Biochemist: Which surface of the target, a CMP/dCMP-type deaminase domain-containing protein, does this nanobody cover?

Target: MEDDGTIRSLIGRAAAVLRPHRTRQGRLLGDVGAAVLSADGNIYTGVCVDTPSWGLCAERSALAAMIGRGEYRIDKVVAVWRNEETGRLHVLAPCGVCREFMRQIDDDNLEADVILGGTETRKLRELLPAHAWPEPLEEG

Starting nanobody: EVQLVESGGGLVQPGRSLTLSCAASGFPAEFYINGWYRQAPGKQRELVAAILGDVAWYADSVKGRFTISRDNAKNSIYLQMNSLRPEDTALYYCAAHSPDDGVDYWGQGTQVTVSS

Co-folded model of the target and the binder:
């Protein structure tokens, strides 16, 4: 029950930062929002920035803010998108780049809760099966 | 039976205030994204304000003038509308959306008319 209230609050924080903007060149920015609850209890948010040369997912935007404050461990993470036609808010699973990005920041993030719905979470490790790399060969 | 019933609409002068109420029954509103939407004649329905948990968000056109709140004991959602303008004239709907299962509940709407 406490976890469910935290999940709902974090979803709300991600929704509150949504700021869709279409540039003169037709690029839609900021239509996905994300919120990260750090292991220390702080919340960081961000929006997506998609350009032709490189896309920055909302999760990575929020994580960059977290790292900029000297924090590296994630308690919970969520991303949301609002359908402008229906008004509905959708929780989005992180893409594969974001999943591996979180792991590479700190291996403790394998235990982070990835929010997939209002009451549904999965540990990051469950979303990254077979993530282990072989040990480097020693020079013989 | 699941219901959302809006009340509190009416005809008001510009600059005045109204409070809209939405009584939810048949489900616990606190577990849903609760929102107020409006539709003016000839326009698409638009989000006005929403609340989930302890976090609220607003359309740019109403920020600073409107406040959404929820009373869990009464299973009710409110929209306090201050400094009303003629462009706020619309049919206002209460809605509840589940982030989990895509289930939506909508009220019948309550009319707000702002006219000098």
């Amino acid at each position: 029950m406490e976890d469910d209230g935290t999940i709902r609050s974090l979803i709300g924080r991600a929704a509150a930062v949504l700021r869709p903007h279409r540039t003169r060149q037709g690029r839609l920015l900021g239509d996905v929002g994300a919120a990260v609850l750090s292991a220390d209890g702080n919340i960081y948010t961000g929006v997506c920035v998609d350009t032709p040369s490189w896309g920055l997912c909302a999760e990575r935007s929020a994580l960059a803010a977290m790292i900029g404050r000297g924090e590296y461990r994630i308690d919970k993470v969520v991303a949301v998108w609002r359908n402008e036609e229906t008004g509905r808010l959708h929780v989005l699973a992180p893409c594969g780049v974001c999943r591996e990005f979180m792991r590479q920041i700190d291996d403790d993030n394998l235990e982070a809760d990835v929010i997939l719905g209002g009451t549904e979470t999965r540990k990051l490790r469950e979303l990254l099966p077979a993530h282990a790399w072989p040990e480097p060969l020693e020079e013989g | 039976e699941v219901q959302l019933v809006e009340s509190g609409g009416g005809l008001v002068q510009p600059g005045r205030s109204l409070t809209l109420s939405c009584a939810a029954s048949g489900f616990p509103a606190e577990f849903y994204i609760n929102g107020w939407y409006r539709q003016a004649p000839g326009k698409q329905r638009e989000l006005v304000a929403a609340i989930l948990g302890d976090v609220a968000w607003y359309a740019d056109s109403v920020k600073g003038r409107f406040t959404i709140s929820r009373d869990n004991a009464k299973n009710s959602i409110y929209l306090q509308m201050n400094s009303l303008r003629p462009e706020d004239t619309a049919l206002y709907y209460c809605a509840a959306h589940s982030p989990d299962d895509g289930v939506d509940y909508w009220g019948q709407g309550t009319q707000v008319t702002v006219s000098s």

Structural biologist: The modelled site spans a helical stretch from R8 to A16, strand residues including R82, R88 and L89, and the loop from G117 to E120. Numbering runs sequentially along each chain, not by an antibody scheme. All structures and outcomes here are computed predictions, not measurements.

Biochemist: What does I33F do in CDR1?

Structural biologist: It ranks lower than the start, which remains our template, the best design so far. Neither docks convincingly, so contacts cannot explain the difference.

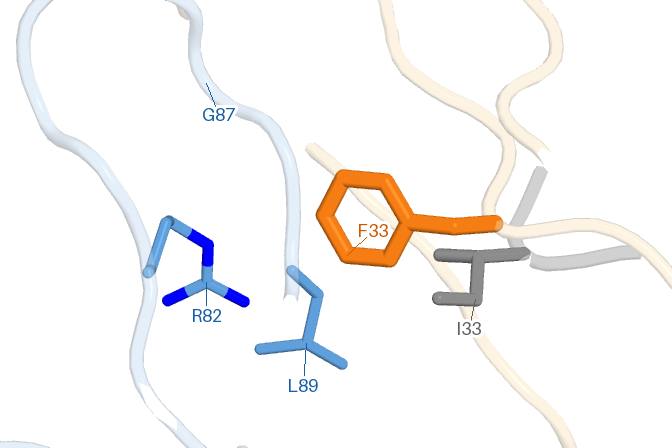
I33F near target R82, G87 and L89, with the old side chain gray, the new one orange and target residues blue. Only one of the repeated predictions is pictured each time, with dashes for its possible hydrogen bonds; the text follows the consensus of the predictions, so the two can differ.

Biochemist: And G53D, in CDR2?

Structural biologist: That is inferior by the score. It adds charge and restricts the backbone, but the binder's placement stays too uncertain to interpret.

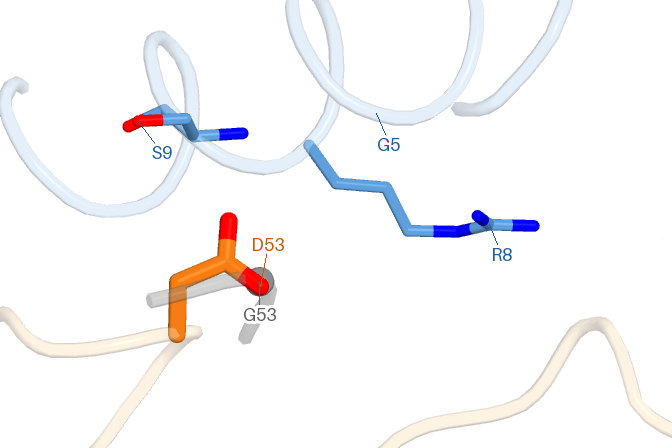
G53D beside target G5, R8 and S9.

Biochemist: What about a ring nearby, V55Y?

Structural biologist: It is expected to reduce affinity. Again, no reliable pose shows why.

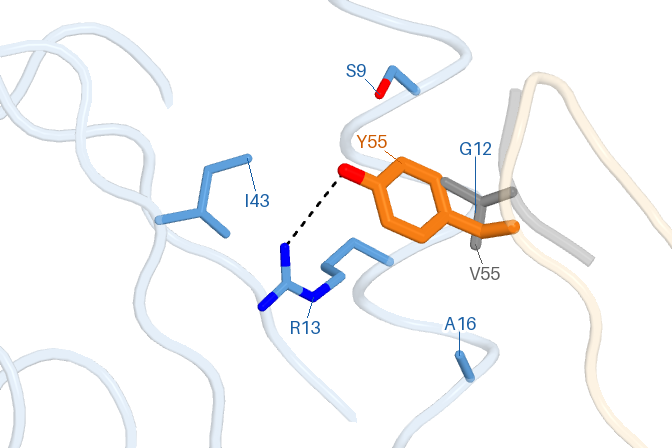
V55Y with target S9, G12, R13, A16 and I43.

Biochemist: How does D100I/D104E fare in CDR3?

Structural biologist: The pair ranks lower. One acid becomes hydrophobic and the other lengthens, but their effects cannot be separated, and docking remains unresolved.

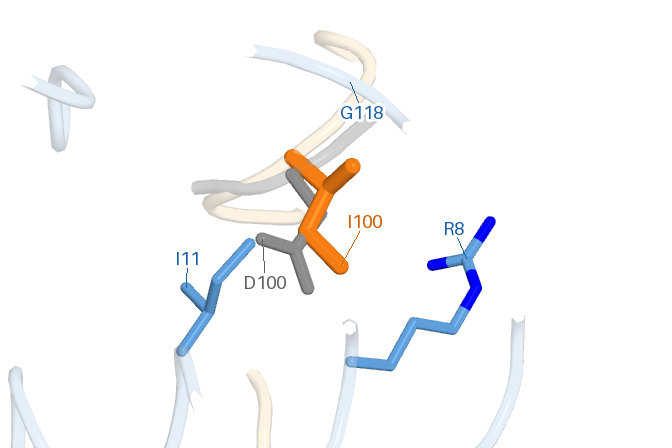
D100I near target R8, I11 and G118, with the old binder laid onto the new pose.

Biochemist: What about an acid in CDR1, I33E?

Structural biologist: It is expected to enhance affinity and becomes the template. A credible pose appears, with binder E33 forming a salt bridge to target R82. Charge pairing probably anchors the nanobody in a way that neither isoleucine nor phenylalanine can.

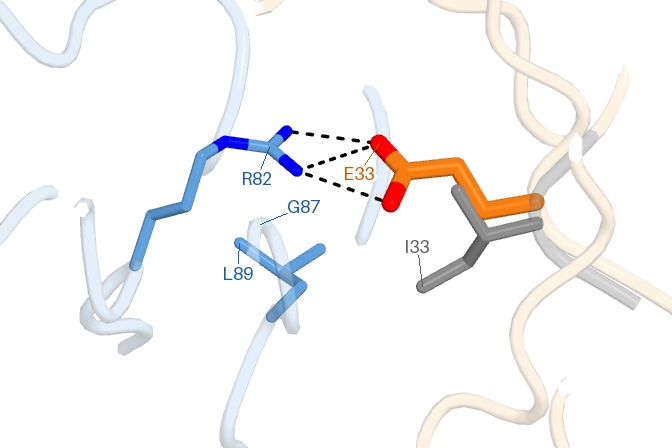
I33E with target R82, G87 and L89.

Biochemist: And an acid in CDR2, L52E?

Structural biologist: It ranks about level, so the template keeps leucine. Both side chains rest against target R8, I11 and G12, and glutamate adds a salt bridge to R8. Contacts also appear elsewhere, but the cost of partly burying a charge may cancel the gains.

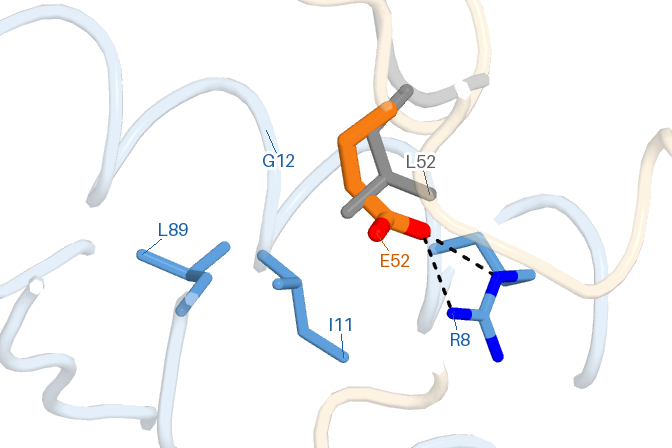
L52E among target R8, I11, G12 and L89.

Biochemist: What happens with E33A?

Structural biologist: This variant ranks far lower. Alanine cannot pair with target R82, and the pose becomes uncertain again, supporting the idea that the carboxylate is an anchor.

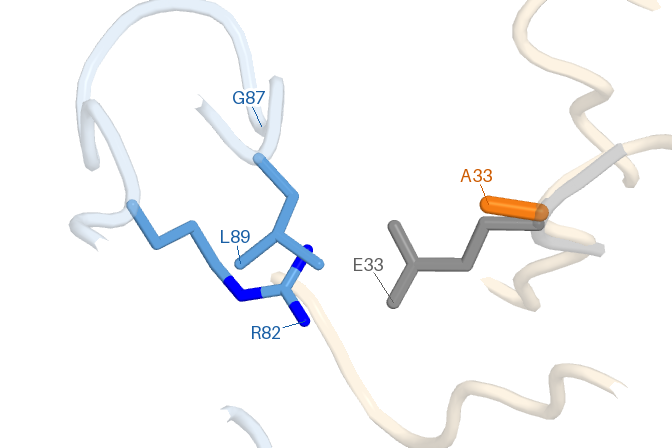
E33A laid onto the earlier design's pose, near target R82, G87 and L89.

Biochemist: How about G102D in CDR3?

Structural biologist: It is superior by the score and is carried forward. Glycine and aspartate both only graze target R88, so direct contacts don't explain the gain. Longer-range attraction or altered loop flexibility might.

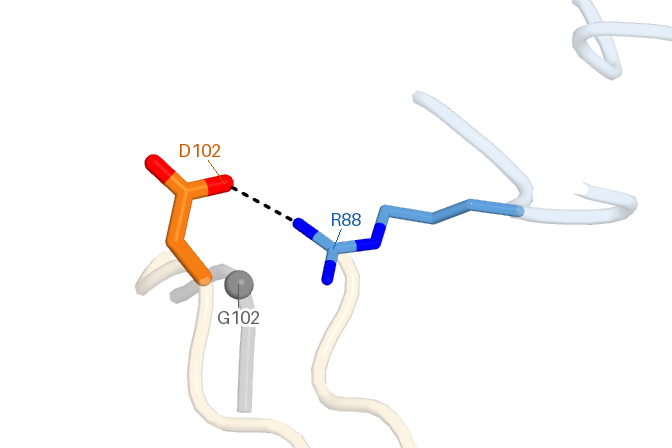
G102D beside target R88.

Biochemist: And D100T, in the same loop?

Structural biologist: Predicted affinity falls. Aspartate lies against target G117 and G118, hydrogen-bonding to the backbone of G118 and T119 and to the T119 side chain. Threonine retains only packing against G118, suggesting that a lone hydroxyl cannot replace the carboxylate at this loop.

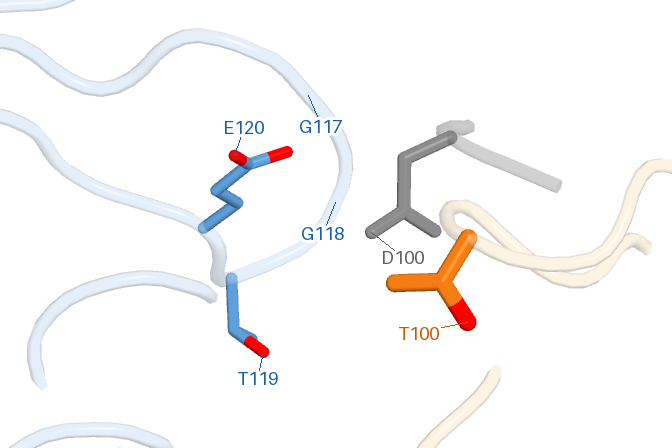
D100T at the target loop from G117 to E120.

Biochemist: What comes of F31Y/D102S?

Structural biologist: It ranks higher and becomes the template. Either ring at CDR1 position 31 leans on target R8, while binder S102 makes no consistent contact. Elsewhere, binder D101 gains a salt bridge to target R88 and binder P99 meets target V91 and G118, although binder D100 loses some loop contacts. CDR3 seems to resettle, but neither substitution can be credited alone.

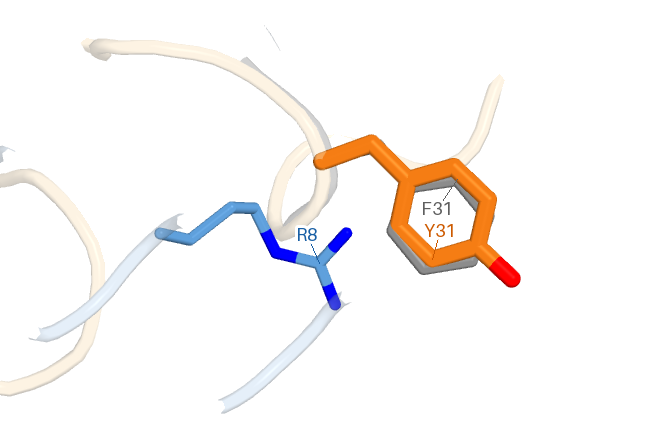
F31Y beside target R8.

Biochemist: Does a shorter side chain, L52V, change anything?

Structural biologist: The ranking is essentially unchanged, and leucine stays. Valine covers the same target residues, R8, I11 and G12, while binder E30 and D54 gain polar contacts with that helix. The position appears fairly tolerant.

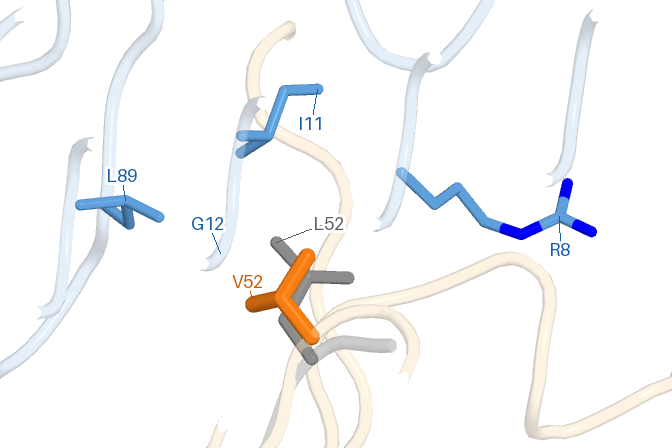
L52V among target R8, I11, G12 and L89.

Biochemist: What about H97Y in CDR3?

Structural biologist: It is inferior to the template by the score. Tyrosine still touches target R88 but loses histidine's hydrogen bond to it. The pose shifts too: binder W57 reaches target R82 and E84, while binder E33 parts from target L89. The larger ring may not fit the earlier arrangement.

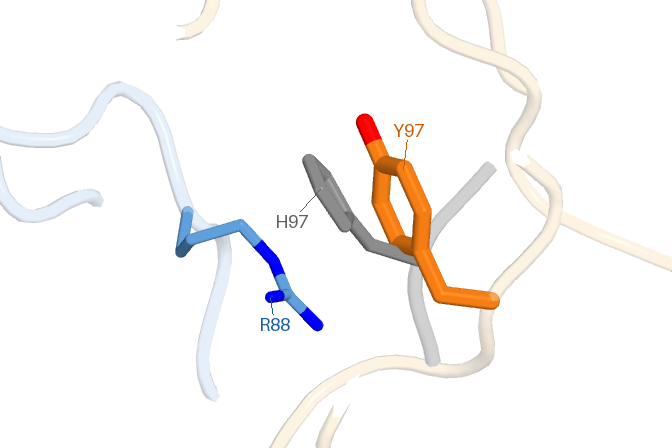
H97Y beside target R88.

Biochemist: And D104P?

Structural biologist: That is expected to reduce affinity sharply. Aspartate forms a salt bridge with target R88, whereas proline has no lasting contact. Losing the charge pair probably matters, and proline may also distort CDR3.

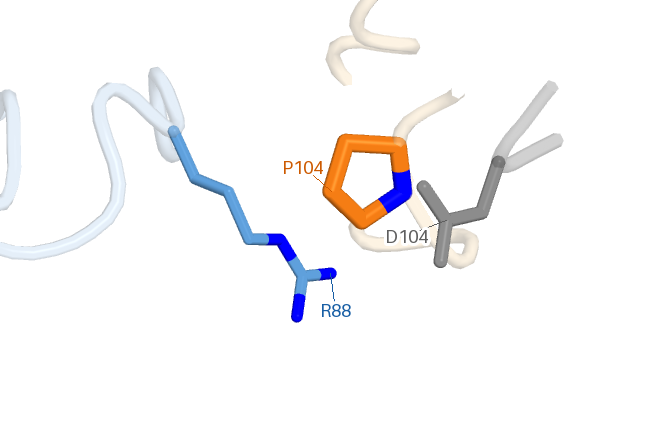
D104P near target R88.

Biochemist: How does G53N/D101F compare?

Structural biologist: It ranks far below the template. Binder G53 only brushes target S9, while asparagine presses against R8 and S9 and hydrogen-bonds to the target's G5 backbone. Binder position 101 trades its salt bridge with target R88 for a backbone hydrogen bond and packing on target L89. Crowding at the helix or the lost charge could be responsible.

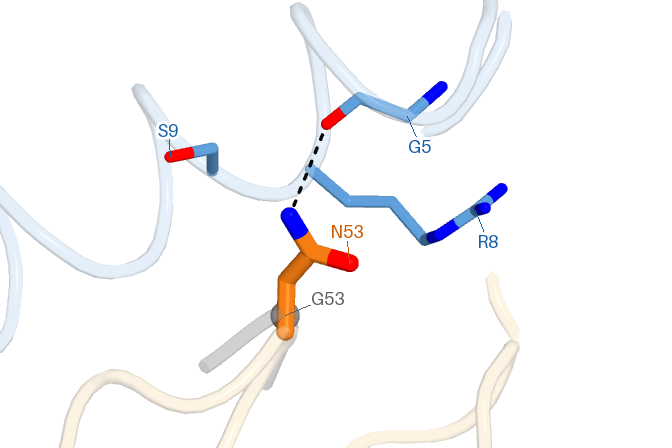
G53N with target G5, R8 and S9.

Biochemist: What does P99L do in CDR3?

Structural biologist: It is expected to enhance affinity and is kept. Proline touches target V91 and G118; leucine reaches I11, L89 and G118, plausibly filling a hydrophobic patch between helix and strand. Binder E30, Y37 and D54 gain polar contacts, although binder D101 loses its salt bridge to target R88.

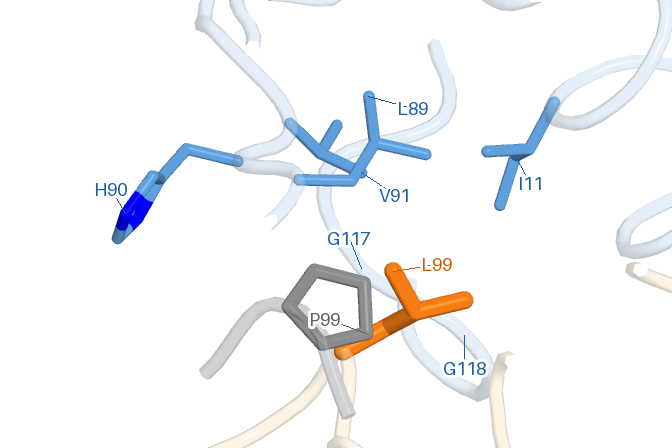
P99L among target I11, L89, H90, V91, G117 and G118.

Biochemist: Which design is best overall?

Structural biologist: The one carrying F31Y/I33E/P99L/G102S. It ranks far higher than the start, with moderate confidence in its predicted interface.

Final nanobody: EVQLVESGGGLVQPGRSLTLSCAASGFPAEYYENGWYRQAPGKQRELVAAILGDVAWYADSVKGRFTISRDNAKNSIYLQMNSLRPEDTALYYCAAHSLDDSVDYWGQGTQVTVSS

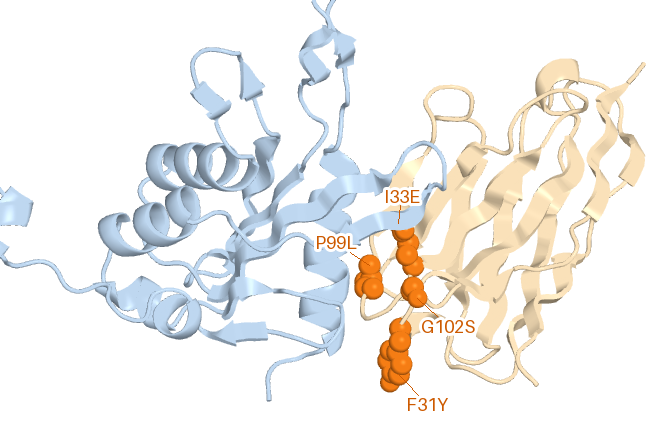
The final complex, with the target pale blue, the binder pale orange and side chains differing from the start as orange spheres.

Biochemist: So what does this target want from a binder?

Structural biologist: The predictions favor well-placed acids around a hydrophobic contact: binder E33 facing target R82, D104 facing target R88, D100 hydrogen-bonding to the target's G118 and T119, and L99 against target I11 and L89. The CDR3 backbone also hydrogen-bonds to target R88, while binder Y31, L52 and V55 cover the helix, with position 52 accepting valine or glutamate too.

They disfavor nonpolar residues at binder position 33, threonine at 100, proline at 104 and tyrosine at 55 or 97. Glycine looks safest at 53, though that evidence is less direct.